Engineer: What chemical problem does this site on bacterial acylphosphatase pose?

Analyst: It is largely a beta-sheet surface, with acidic, basic and nonpolar side chains close together. A binder has to cover the nonpolar parts while compensating the polar groups for the water it displaces. All the structures and binding effects we discuss are computed predictions, not measurements.

Engineer: The target sequence is: MLLAPGTGETVGSPRTTAGGRGLSVVRRRVLVEGDVQGVFFRDECRKQAERAGVAGSARNRSDGRVEVVLEGDEGPVERLVEWCRQGSSRSEVTGVEVTEEEPEGLSGFDAR

The starting design, a 67-residue minibinder, is: QHLEKVVYYDILNAAGRVVTYGVLYGNRTEDEVRAYAVRKLAELKAAGILDADKTYSFEVEERWEPQ

Backbone model:
């Protein structure tokens, strides 16, 4: 599990990196590809994040992707990353890209 | 409910830790996904998200998941 990234869900969870001391606060940047703009993706992402207590942001990129930043406890963040693979009800996700980043101490979720 | 092929790619740093991974849907081959991962590494370096001066490696894995 730990070594291999890409152990993304041998048991249903996405791949994760071993980051800090195991205090479980993580930050992930998710780039979502597909038919994902103009379909309420960011607003639904914000609602999911607020429900899960996860901070971050979601914004449309000029290249057609949606960029989501998620920061919080690893479990909730992992579930939000999984949600991004499904997307909003009107969206059609064809791929996601997840990068581990150092936590910044964010609060709140900004859907831009 | 059918299983569908999903292809994962990992980008690993020199210590062998995954710093980025992707999940791609559709019927893609490992070679196509590896080419995709190479392009993504270049994008991430250009964006300053990954270090342009460091070397990274790739792993690709096919999985079959419920849809």
């Amino acid at each position: 599990m730990l070594l291999a990234p890409g152990t993304g869900e041998t048991v249903g969870s996405p791949r994760t990196t071993a980051g800090g001391r195991g205090l479980s606060v993580v930050r992930r940047r998710v780039l979502v590809e597909g038919d994902v703009q103009g379909v309420f993706f960011r607003d639904e992402c914000r609602k999911q994040a607020e429900r899960a207590g996860v901070a971050g942001s979601a914004r449309n990129r000029s290249d057609g992707r949606v960029e989501v930043v998620l920061e919080g406890d690893e479990g909730p963040v992992e579930r939000l990353v999984e949600w991004c693979r499904q997307g909003s009800s009107r969206s059609e996700v064809t791929g996601v890209e997840v990068t581990e980043e150092e936590p910044e101490g964010l609060s709140g979720f900004d859907a831009r | 409910q059918h299983l569908e092929k999903v292809v994962y790619y990992d980008i690993l740093n020199a210590a062998g830790r995954v710093v980025t991974y992707g999940v791609l849907y559709g019927n893609r081959t490992e070679d196509e996904v590896r080419a995709y991962a190479v392009r993504k590494l270049a994008e991430l370096k250009a964006a300053g998200i990954l270090d342009a001066d460091k070397t990274y490696s790739f792993e690709v894995e096919e999985r079959w998941e419920p849809q």

How does the first trial, Y8D/V23K, fare?

Analyst: Predicted binding is far weaker. The binder's Y8, in strand 1, lies against target R15 and hydrogen-bonds to target R85. Its V23, in strand 2, touches target R85 and V96 and pairs with the V96 backbone. The variant has no reliable pose. Burying new charges here is plausibly costly, but the swaps are not separated.

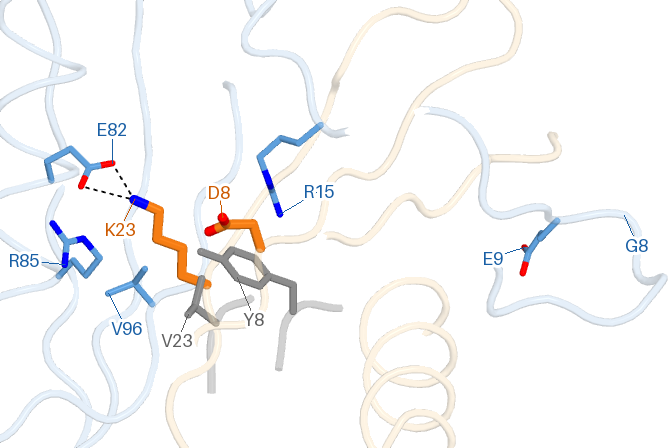
V23K and Y8D are shown with old side chains in gray, new ones in orange and target residues, including R15, R85 and V96, in blue. In every panel, a dashed line is a polar contact in that particular model; a bond that most other predictions lack is treated as absent in the text.

Engineer: What about V19A/Y21E/R63K?

Analyst: It ranks worse and cannot be placed with confidence. Binder V19 and Y21 form backbone hydrogen bonds with target E100 and V98, respectively, while binder R63 has no steady partner. The tyrosine also rests against target P14, R15 and V98, packing that glutamate probably cannot replace.

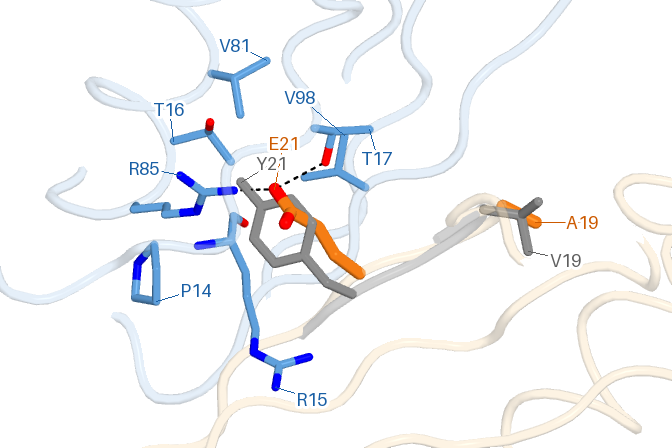
Y21E and V19A appear with target P14, R15 and V98.

Engineer: And Y9L/E61D?

Analyst: This is expected to be a much weaker binder. Binder Y9 only grazes target E97, as binder E61 does target G6. The variant has no dependable pose, and such faint contacts do not explain the drop.

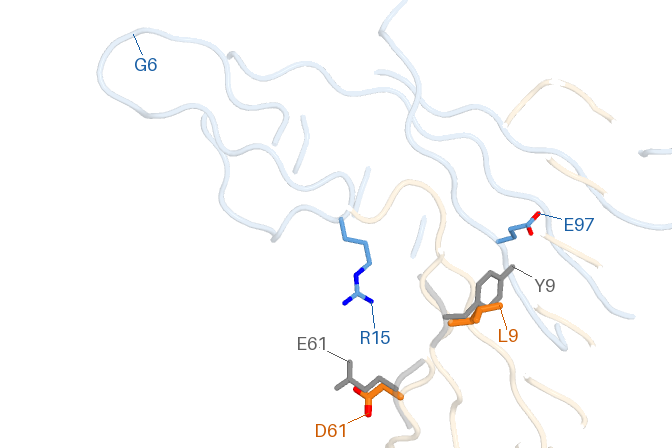
E61D and Y9L are drawn with target G6, R15 and E97.

Engineer: What does V18H/E43D/I49S do?

Analyst: It is predicted to diminish binding. Binder V18 has no steady contact, but E43, in the binder's helix, forms a salt bridge with target R65, and its loop residue I49 leans on target T99. Shorter side chains may miss those partners, though the new arrangement is uncertain.

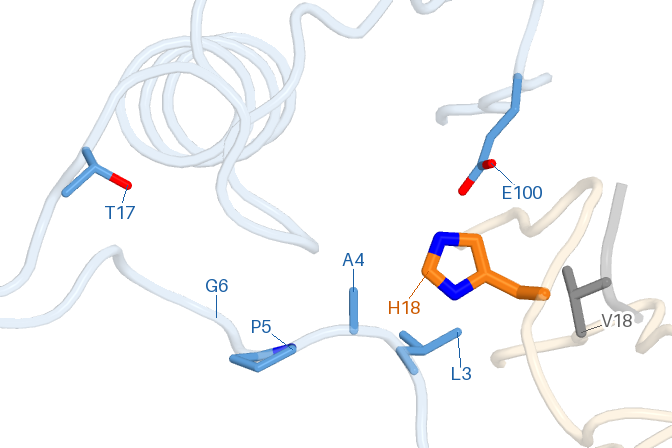
V18H is shown with target L3, P5, T17 and E100.

Engineer: How about T20Y/Y25T/E61Q?

Analyst: It ranks far worse. Binder T20 touches target E97 and T99, hydrogen-bonding to the latter. Binder Y25, in a loop, covers target V93, T94 and G95 and hydrogen-bonds to R85 and the T94 backbone. Crowding at position 20 or losing the ring at 25 could matter, but there is no trustworthy pose to check.

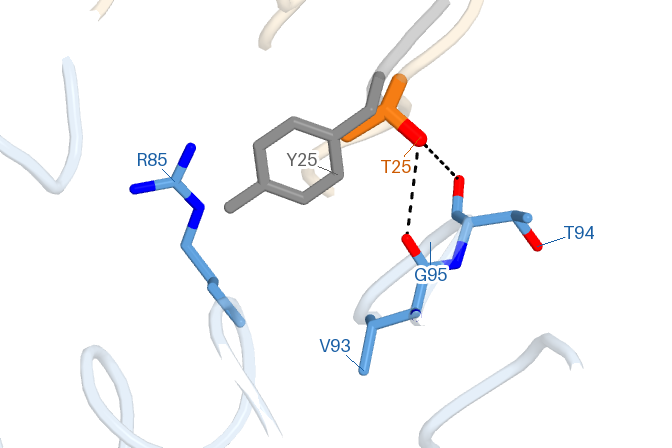
Y25T appears with target R85, V93, T94 and G95.

Engineer: And Y25W/I49P/E61L?

Analyst: The set is predicted to be deleterious, and its placement is unclear. Tryptophan lacks the tyrosine hydroxyl that can accept a hydrogen bond from target R85, and proline may distort the binder loop beside target T99. Neither explanation is isolated.

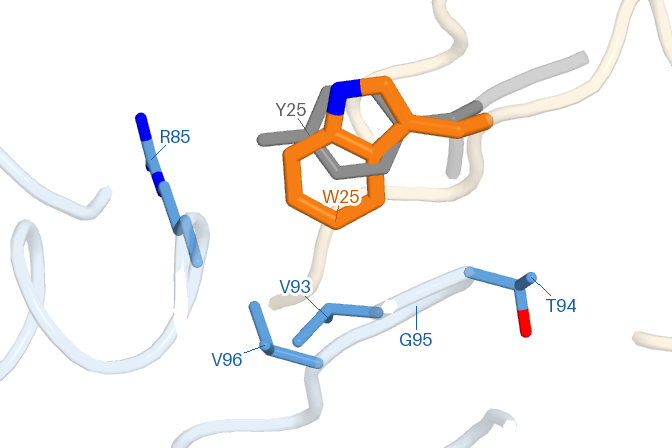
Y25W is drawn with target R85 and V93 through V96.

Engineer: What happens with D10Y/R63Q/E65F?

Analyst: Predicted binding is weaker, with no settled pose. Of these binder residues, only E65, in strand 3, has a steady contact, a salt bridge to target R85. Phenylalanine cannot supply that charge, which may account for the loss.

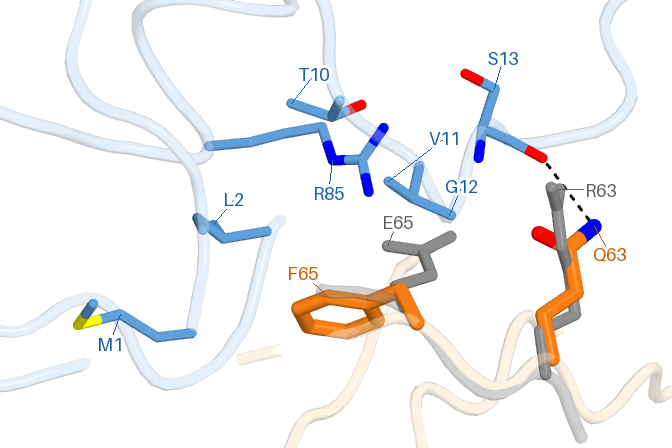
E65F and R63Q appear with target T10 through S13 and R85.

Engineer: And Y9H/Y36K/R63N?

Analyst: It is predicted to be neutral. Binder position 36, in the helix, trades a hydrogen bond to target E33 for salt bridges with E33 and E97. Binder H9 still grazes target E97, and position 63 stays free. As the pose shifts, binder T20 and Y25 lose their packing against target E97 and G95, respectively, perhaps offsetting the gain. These swaps are not kept.

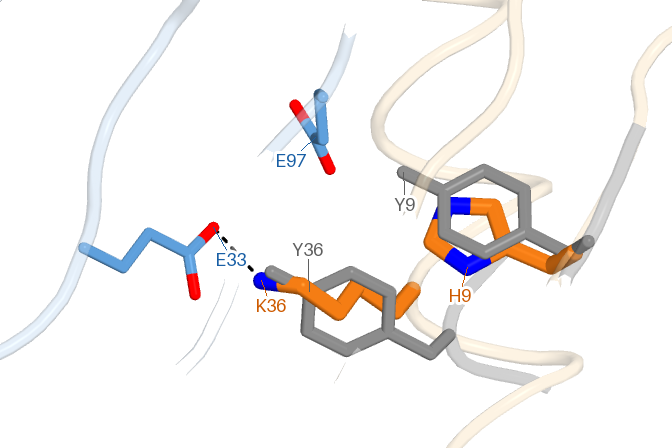
Y36K and Y9H are shown with target E33 and E97.

Engineer: How does V6Y/I49Q compare?

Analyst: It ranks far worse, so the starting design remains the best design so far. Binder V6 just brushes target R85, and binder I49 rests on target T99. A bulky tyrosine might disturb strand 1, but without a credible pose the cause stays open.

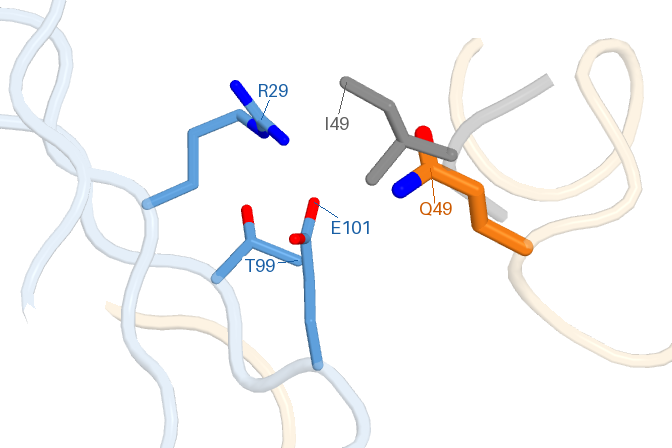
I49Q is drawn with target R29, T99 and E101.

Engineer: What about A15F/T20V/I49L?

Analyst: This is expected to be a much stronger binder, and it becomes the best design so far. Binder V20 keeps the packing against target E97 but gives up threonine's contacts with T99, while binder F15 and L49 have no steady partners. In the shifted pose, binder Y8 gains packing with target R85, binder V18 meets target T10, and binder R28 hydrogen-bonds to the target's T94 backbone. Other contacts go, including the backbone bond from binder V19 to target E100. Valine keeps threonine's strand-friendly branching without a hydroxyl to bury, which may help, but no swap can take sole credit.

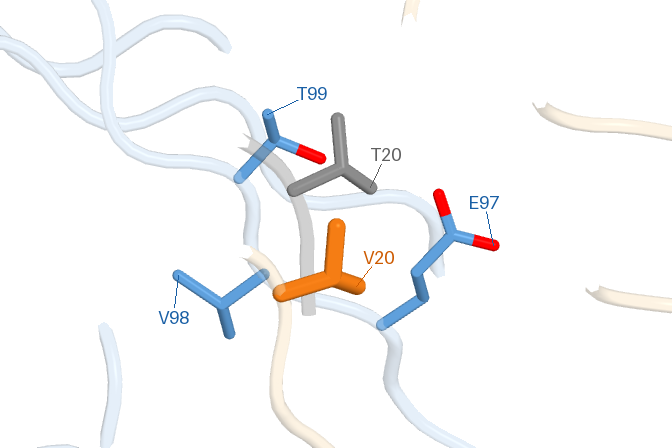
T20V appears with target E97, V98 and T99.

Engineer: On that background, what does V23L/L44N do?

Analyst: It is predicted to diminish binding sharply. Binder L23 retains valine's contacts with target R85 and V96, and binder N44, in the helix, skims target E97 and T99. The pose moves, however, and the newly gained contacts of binder Y8, V18 and R28 vanish. Fresh hydrogen bonds to target E97 and E33 apparently do not compensate.

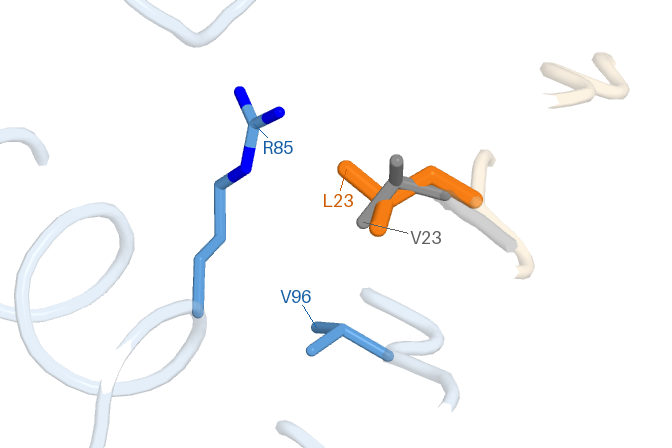
V23L is shown with target R85 and V96.

Engineer: And H2N/V23L?

Analyst: Predicted binding is again far weaker. Binder position 2 has no steady contact either way, and L23 keeps its partners, yet binder V18 and R28 lose their hold on target T10 and T94. The shared leucine is the likelier cause, perhaps because its shape fits this background poorly.

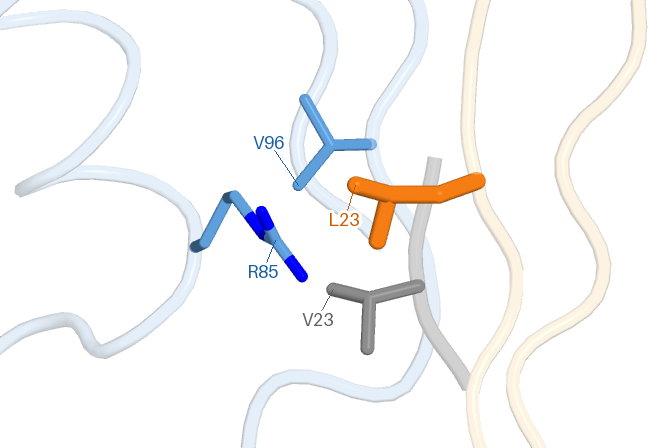
V23L is drawn beside target R85 and V96.

Engineer: How does K40R/F58I fare?

Analyst: It ranks better, and both swaps join the best design so far. Binder K40, in the helix, forms salt bridges with target E33 and E97. Arginine keeps only the E97 bridge and remains near the like-charged target R65. Binder position 58 has no steady contact before or after. With a shift in pose, binder Y9 packs against and hydrogen-bonds to target E97, and binder V19 regains its backbone bond, although binder Y8, V18 and Y21 shed some packing. The benefit may come from this reseating, driven by either swap.

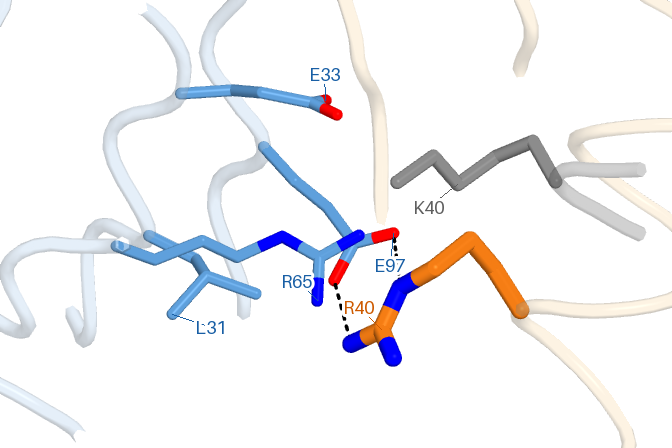
K40R appears with target L31, E33, R65 and E97.

Engineer: From there, what about Y9N/V23M/R63Q?

Analyst: It is predicted to be strongly deleterious, and no convincing pose emerges. Asparagine is probably too short to reproduce binder Y9's contacts with target E97, and flexible methionine may support the pairing with target V96 less well than valine.

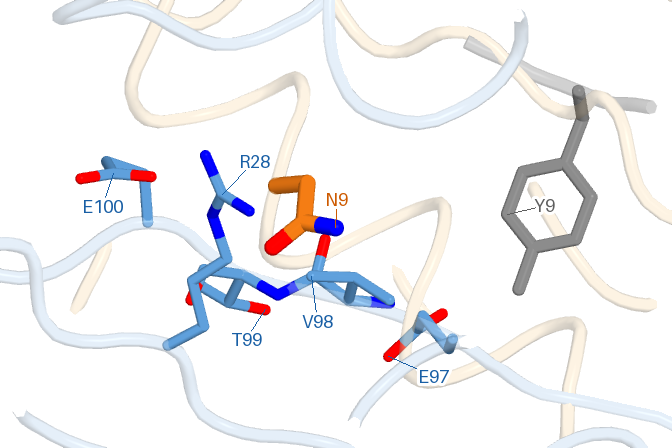
Y9N, with the variant laid onto the earlier design's pose, is shown with target R28 and E97 through E100.

Engineer: What does V23L/L44N do on this background?

Analyst: It ranks about the same and is not kept. Binder L23 adds packing against target V96, and binder N44 turns a glancing contact into a hydrogen bond with target E97, while binder Y25 slips off target G95. The same pair ranks far worse without K40R/F58I, so its effect seems to depend on how the binder is seated.

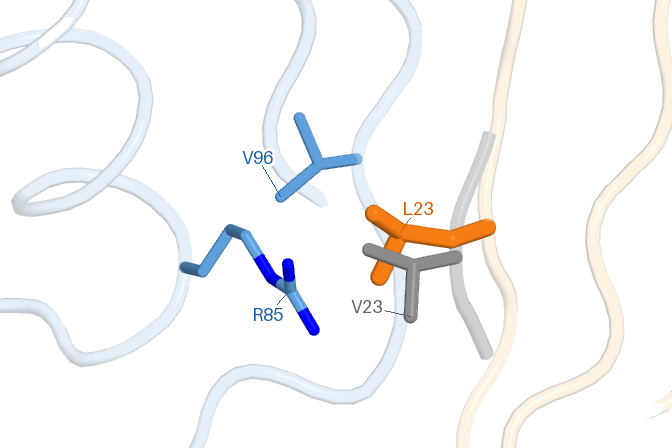
V23L appears alongside target R85 and V96.

Engineer: And Y9W/E65D?

Analyst: That is expected to be a much weaker binder. Binder W9 still lies against target E97 but loses the hydrogen bond, whereas binder D65 preserves the salt bridge to target R85. The pose shifts, and binder Y36 loses a hydrogen bond to target R65. The missing hydroxyl at position 9 is a plausible cause, though the shorter acid may contribute.

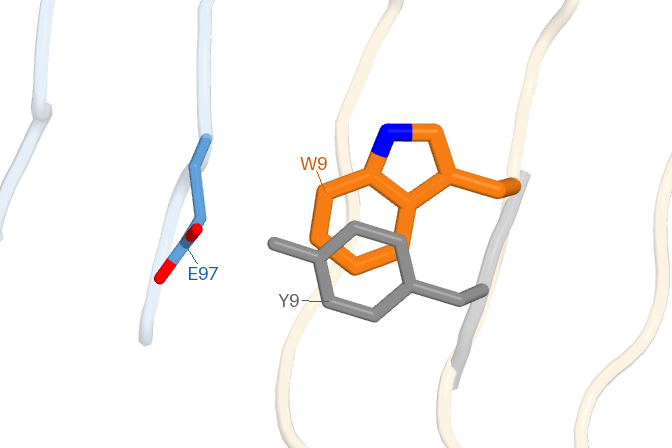
Y9W is drawn with target E97.

Engineer: Which design is best overall?

Analyst: The one carrying A15F/T20V/K40R/I49L/F58I. It ranks far better than the start, and its interface is predicted with confidence. Its sequence is: QHLEKVVYYDILNAFGRVVVYGVLYGNRTEDEVRAYAVRRLAELKAAGLLDADKTYSIEVEERWEPQ

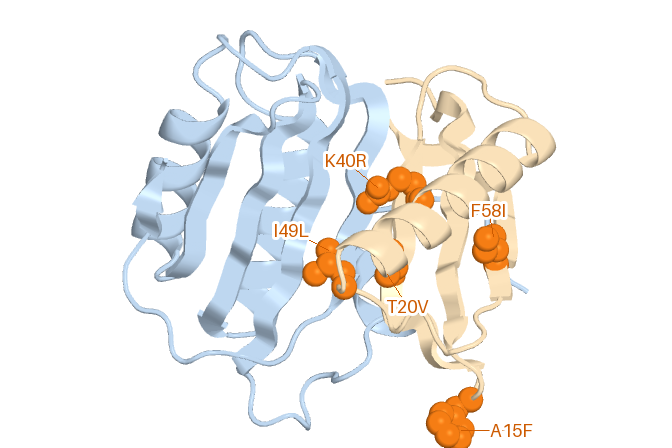
The whole final complex shows the target in pale blue and the binder in pale orange, with side chains that differ from the start as orange spheres.

Engineer: So what does this target want from a binder?

Analyst: The predictions favor backbone pairing of binder V19, Y21, V23 and Y25 with target E100, V98, V96 and T94, respectively. Along that stretch they favor compact valines at 20 and 23 and tyrosines for packing at 21 and 25. Charged target residues get matching partners: target R85 takes hydrogen bonds from binder Y8 and Y25 and a salt bridge from binder E65, while target E97 takes a hydrogen bond from binder Y9 and a salt bridge from binder R40.

They argue against charges at binder positions 8, 21 and 23, and against replacing Y25 or an engaged Y9. Leucine at 23 is tolerated only in some settings. Because every trial combines swaps, these preferences for single positions remain inferences.